# Replacements in a minibinder against a bacterial HicB family protein

The target was a bacterial HicB family protein.

Target sequence: MNSQKNVDRSELSLKTNFLHYTYRVFWSVEDEEFVGLCVEFPSLSYLDENHLAALSGITDLVKDVIADMEANGESIPEPFANKEYSGKFQIRIPPELHRKLAIEAAEAKVSLNRYVSNKLAS

Starting binder sequence: DLSDEEIERRLVEIAPLIYGDDVRARILKTDSPRHYILVVRDADGVLARISIRKKNAERIIRIFEEALR

In silico complex, binder last:
Amino acid sequence: MNSQKNVDRSELSLKTNFLHYTYRVFWSVEDEEFVGLCVEFPSLSYLDENHLAALSGITDLVKDVIADMEANGESIPEPFANKEYSGKFQIRIPPELHRKLAIEAAEAKVSLNRYVSNKLAS
Amino acid sequence: DLSDEEIERRLVEIAPLIYGDDVRARILKTDSPRHYILVVRDADGVLARISIRKKNAERIIRIFEEALR
């Protein structure tokens, strides 16, 4: 099993698959570099002149952060990509807006749910 | 020309000026050649883990240390 140390990363693997997090890379005109971000860790960034290096850099920072969190028993964010969503949620809106949407849905000859769903898809 | 260790110590010292007087901070050591990671916590747990570019760190320290005068 462990001979080599060793660190055998499969034996020490992090419990959370940080590669499932949502990463972004974009050009910053102000910094004149690419910015690597991770949506689940909004206070982390990694800047690099090379866009692939910005992506790998933020990924490695997240890996190090996850390792630190696991070592300290902290709750680790679930990747958005792994969450299940039913497609059902409730919102509270002003009564006047509710009435407006109901009238508009009726004029469009669709259910309120379908009318609102179409507006959210923009 | 400050060492990484001196910059890290001073980043930890200014964290209460940024996040509130009752926070504590530490540096998470990484292999990154370009960033420090500051871990900030209060009595309820970790508030944030913030990446700070090494090239900006002395300026950030100066800004907050001048606010202490």

Every gain, loss and neutral result described here, like every structure, was estimated by computation rather than measured.

## R34V

The R34V mutant ranked worse than the starting binder, which remained the template, the best design so far and the basis for the next mutant. From a binder loop, R34 had formed salt bridges with target E33 and D48, lain against Y46 and hydrogen-bonded to the L47 backbone. Valine kept only the Y46 contact. Binder K55 picked up target E33, while binder R53 lost target D31. A short, uncharged side chain probably could not serve this acidic patch.

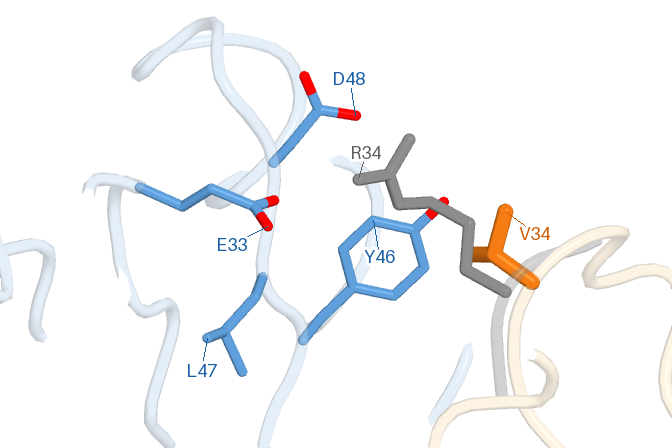
R34V beside target E33, Y46, L47 and D48, with the old side chain in gray, the new one in orange and target residues in blue. Dashes in these pictures mark polar contacts in a single prediction; the text follows the consensus of the predictions, so the two can differ.

## H35V

H35V ranked far better and became the template. In the binder's second strand, histidine had rested against target Y46, whereas valine met target L61. Valine favors strands and is nonpolar, so it may have both steadied the strand and fitted the leucine more comfortably. The gain came despite the loss of a hydrogen bond between binder S51 and target S45.

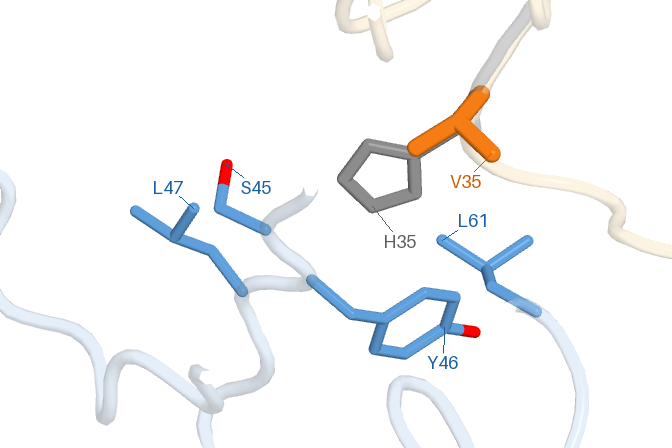
H35V with target S45, Y46, L47 and L61.

## R26I/S32T/R34K/S51D

With R26I/S32T/R34K/S51D, the design ranked far worse than the H35V template. Binder I26 lost the salt bridge to target D68, and K34 held target Y46 and D48 but not E33 or L47. In the third strand, D51 still hydrogen-bonded to target S45 but lost the backbone pairing with S43. These losses seemingly outweighed the closer contact of binder T32 with target Y46 and L61 and its new hydrogen bond to D64, though no replacement could be blamed alone.

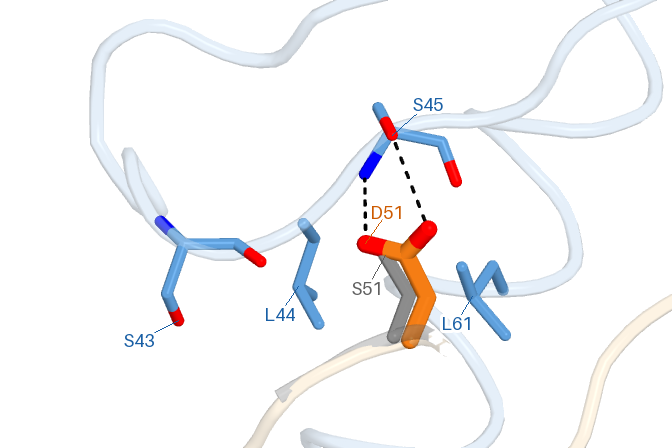
S51D beside target S43, L44, S45 and L61.

## R49E

R49E alone ranked far worse. The third-strand arginine had lain across target V65 and M69, formed salt bridges with D68 and E74, and made a backbone hydrogen bond to S43. Glutamate kept the nonpolar contacts and added target F41, but lost those polar links and put a negative charge near E74. Charge reversal at an acidic surface was the likely cause, and a new salt bridge from binder R41 to target E74 did not compensate.

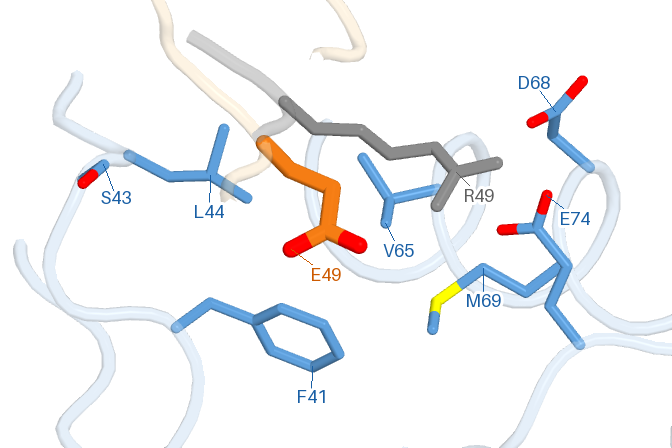
R49E among target F41, S43, V65, D68, M69 and E74.

## S32D

The loop replacement S32D ranked worse. Serine had only grazed target Y46 and L61, while aspartate leaned on Y46 and hydrogen-bonded to it. Elsewhere, however, binder R49 lost its salt bridge to target D68, and binder R34 and V46 lost their packing against target D48 and E74, respectively. The extra charge may have shifted the binder on this acidic face, costing more than the local bond returned.

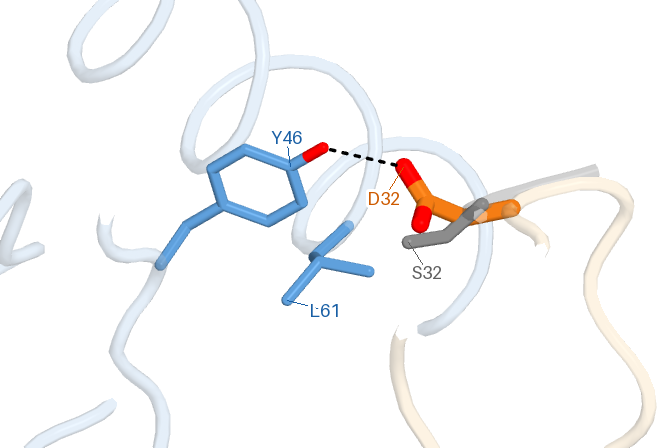
S32D next to target Y46 and L61.

## T30L/I37V/R49Y/I50T

T30L/I37V/R49Y/I50T ranked better and was carried forward, with H35V, as the new template. Binder Y49 gave up arginine's salt bridges and its backbone bond to target S43, but covered V65, D68 and M69 and hydrogen-bonded to D68. A ring tipped with a hydroxyl plausibly suited this nonpolar patch with its acidic rim. Binder L30 touched target D64 as threonine had, V37 drew back from target L61, and T50, like isoleucine, only brushed target S43 and L44. The gain belonged to the set, since none was tested alone.

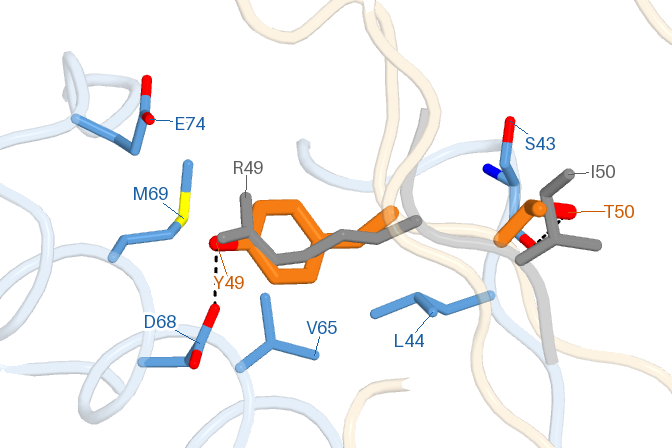
R49Y and I50T with target S43, L44, V65, D68, M69 and E74.

## R34Y/Y49T/S51N/R53K

Against the new template, R34Y/Y49T/S51N/R53K ranked far worse. The mutant could not be placed reliably on the target, so its contacts were unknown. In the template, binder R34 and R53 had together bridged to target D31, E33 and D48, Y49 had covered the target helix, and S51 had paired with target S43. Disturbing all these regions at once probably left too little to position the binder.

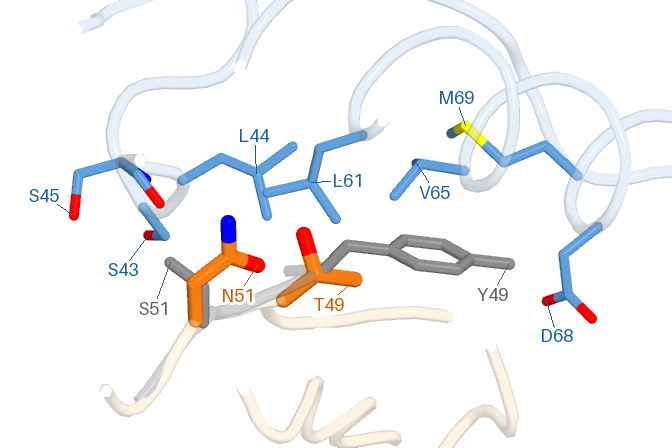
Y49T and S51N, laid onto the template's pose, near target S43, S45, V65, D68 and M69.

## R26W/L28S/R41A/R53Y

R26W/L28S/R41A/R53Y also ranked far worse, and its modelled position was uncertain. It removed the charges with which binder R26 had held target D68 and binder R53 had held target D31 and E33. It also shortened binder L28, which had rested on target V65 and D68, and R41, which had only skimmed target E74. Losing so much positive charge opposite an acidic surface was a plausible cause.

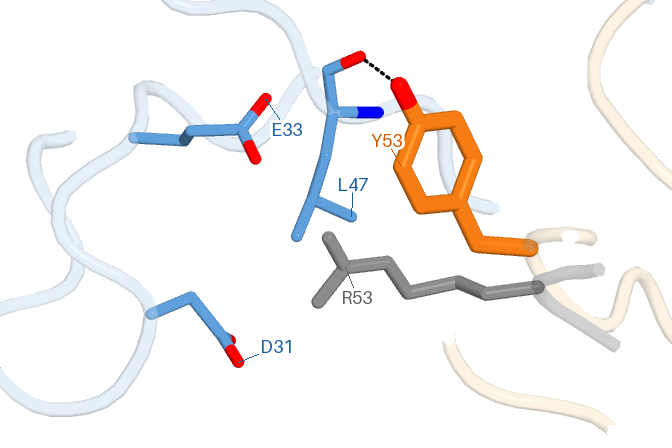
R53Y with target D31, E33 and L47.

## V35Q/A48H/Y49R/S51Q

The V35Q/A48H/Y49R/S51Q mutant ranked far worse and gave no dependable model of the complex. Polar glutamine replaced the binder valine that had met target L61, and the tyrosine over target V65, D68 and M69 was gone. Binder A48 and S51, both near target S43, became larger. Crowding there or poorer nonpolar packing could have contributed.

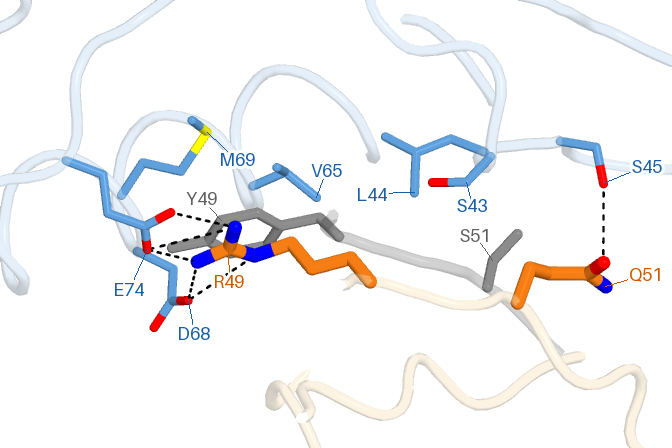
Y49R and S51Q beside target S43, S45, V65, D68, M69 and E74.

## V12A/A43P/V46T/S51T

V12A/A43P/V46T/S51T left the ranking about level and was not kept. Binder positions 12 and 43 had no lasting target contact before or after. Binder T46 lost the contact with target E74, which binder L47 took over. T51 preserved the backbone pairing with target S43, the contact with L44 and hydrogen bonding to S45, suggesting that another small hydroxyl side chain could do serine's job.

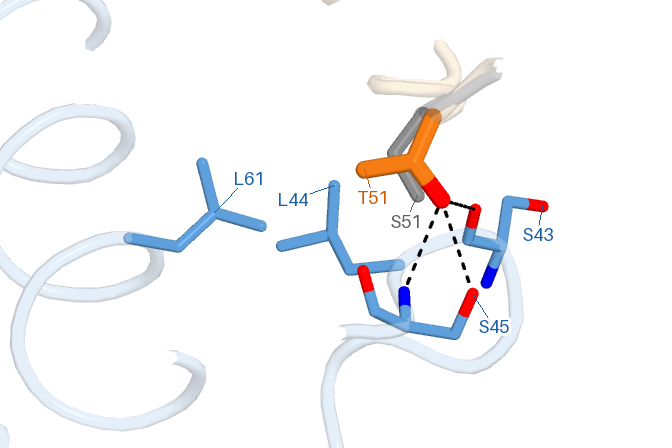
S51T against target S43, L44, S45 and L61.

## L28K/S32L/V37F/S51F

Combining L28K/S32L/V37F/S51F gave a mutant that ranked far worse. No trustworthy arrangement emerged to explain why. Binder L28, formerly against target V65 and D68, became charged, while bulky side chains replaced binder S32, V37 and S51, which had sat near target Y46, L61 and L44, respectively. The added bulk may have kept the binder's sheet from approaching the target backbone.

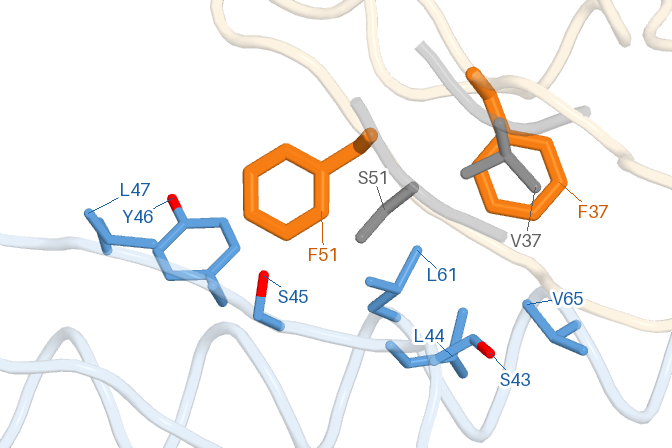
S51F and V37F near target S43, L44, S45, Y46, L61 and V65.

## E13A/V35Y/Y49R/F64L

E13A/V35Y/Y49R/F64L ranked far worse. The helical binder positions 13 and 64 stayed out of the interface. Binder Y35 kept target L61 and added S45, Y46 and a hydrogen bond to the L47 backbone. R49 kept target M69 and bridged to E74, but let go of V65 and D68. Binder D31 came near the like-charged target D64, making a backbone hydrogen bond, and binder R53 lost target D31. The larger residue at 35 may have displaced the binder, though its effect was not isolated.

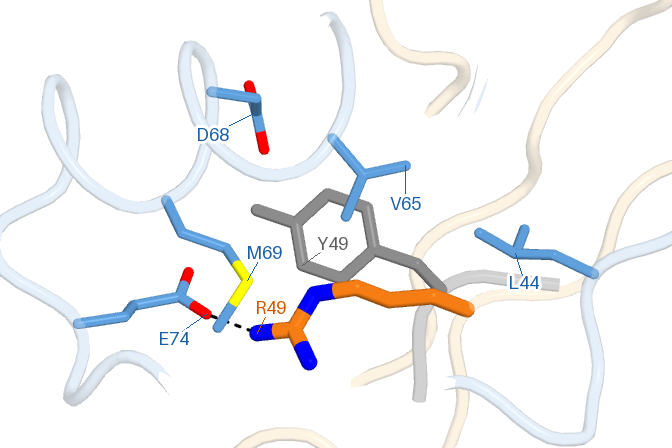
Y49R with target L44, V65, D68, M69 and E74.

## R26N/R34N/Y49E/R53H

The design ranked far worse with R26N/R34N/Y49E/R53H, and its placement was unresolved. The replaced binder arginines had supplied the salt bridges to target D31, E33, D48 and D68, and glutamate now stood in for the tyrosine that had hydrogen-bonded to D68. As with R49E, a more negative binder probably matched this surface poorly.

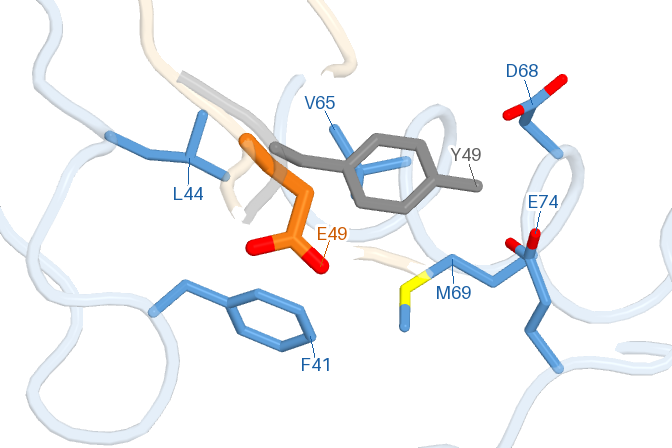
Y49E among target F41, L44, V65, D68, M69 and E74.

## V35H/V37T/V46T/Y49R

V35H/V37T/V46T/Y49R ranked far worse, with a model too uncertain to read contacts from. It restored the starting residues at binder positions 35 and 49, and put threonines in place of the valines near target L61 and E74. The drop agreed with the earlier benefit of H35V, but the other replacements could also have mattered.

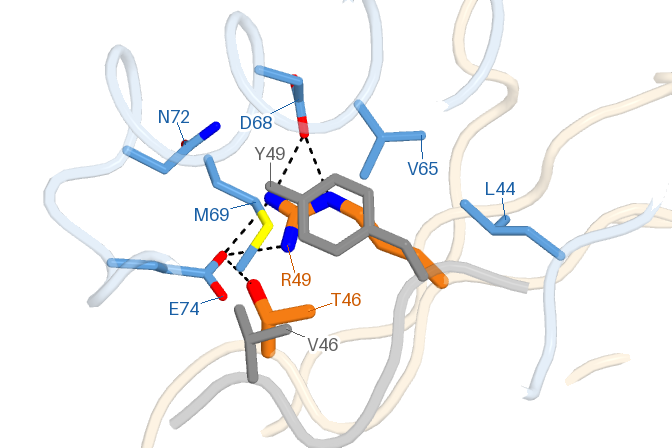
Y49R and V46T beside target V65, D68, M69, N72 and E74.

## L28S/R34F/R41S/V46L

The L28S/R34F/R41S/V46L mutant ranked worse. Binder F34 touched only target Y46, and just as with R34V, binder K55 gained target E33 while R53 lost target D31. Binder S28 traded packing against target V65 and D68 for a hydrogen bond to D68. Binder L46 still met target E74, and S41 made no lasting contact. The repeated pattern suggested that packing at position 34 was no substitute for arginine's polar bonds.

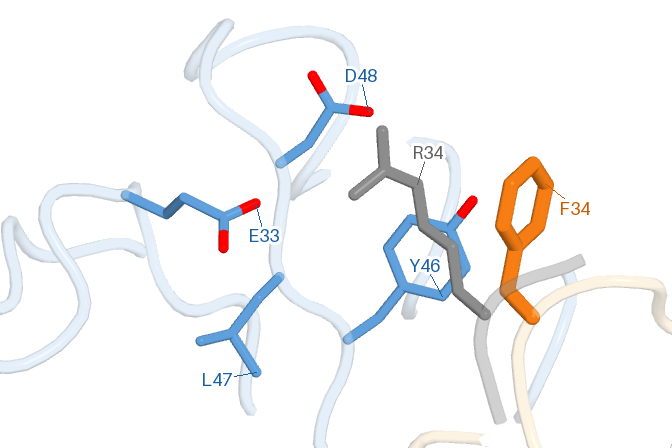
R34F with target E33, Y46, L47 and D48.

## L28I/R34V/R41F/R53K

L28I/R34V/R41F/R53K ranked far worse and could not be positioned with any certainty. It included R34V, already unfavorable alone, and removed the binder arginine near target E74. The other replacements were conservative, but isoleucine might have fitted target V65 and D68 differently, and lysine might not have spanned target D31 and E33. Their separate effects remained unknown.

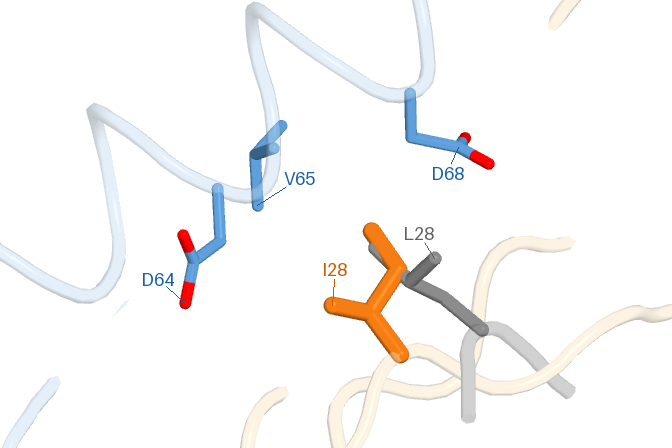
L28I next to target D64, V65 and D68.

## L30T/V35F/Y49R/T50I

With L30T/V35F/Y49R/T50I, the mutant ranked far worse. Binder F35 left target L61 for S45, Y46 and L47, recalling how the original histidine had faced Y46. Binder R49 again held target M69 and E74 without V65 or D68. New contacts from binder T30 to target L61 and from I50 to target S43 did not offset the changes. Every mutant carrying Y49R also replaced V35, so those effects could not be separated.

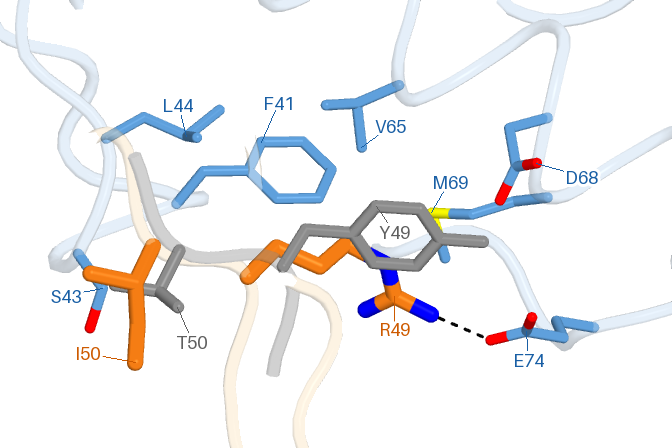
Y49R and T50I near target S43, L44, V65, D68, M69 and E74.

## R26M

R26M ranked worse, leaving the template unchanged. From the binder's first strand, arginine had formed a salt bridge with target D68, whereas methionine found no stable partner. Because methionine is also long and flexible, the missing charge was the likeliest explanation.

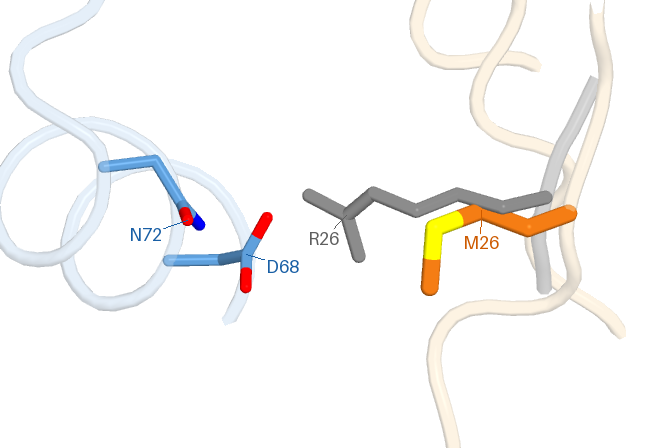
R26M beside target D68 and N72.

## T30L/H35V/I37V/R49Y/I50T together

The best design overall carried T30L/H35V/I37V/R49Y/I50T. It ranked far better than the start, and its interface was predicted with confidence.

Final binder sequence: DLSDEEIERRLVEIAPLIYGDDVRARILKLDSPRVYVLVVRDADGVLAYTSIRKKNAERIIRIFEEALR

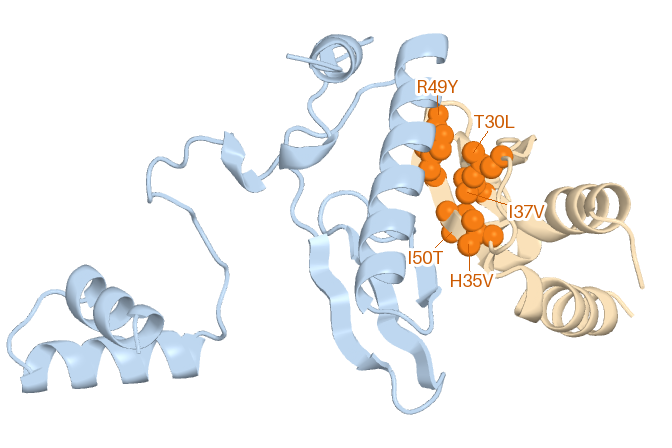
The whole final complex, with the target in pale blue, the binder in pale orange and side chains that differ from the start as orange spheres.

## What the predictions favored

The predictions favored a binder that covered the target's nonpolar helix face and met the acidic residues around it with arginines. A compact nonpolar residue at binder position 35, valine against target L61, gave the clearest gain. Binder L28 and Y49 covered target V65, with Y49 also reaching M69 and hydrogen-bonding to D68, although tyrosine was favored only as part of a set with L30, V37 and T50.

Single replacements supported arginine at binder position 26, opposite target D68, and at 34, opposite target E33 and D48. Binder R53 bridged to target D31 and E33, but was changed only in combinations. At binder position 51, serine or threonine preserved the backbone pairing with target S43.

The predictions disfavored acidic residues at binder positions 32 and 49 and uncharged residues at 26 and 34. On the weaker evidence of combined replacements, they also argued against glutamine or large rings at 35, acidic or larger side chains at 51, and giving up L28 or R53.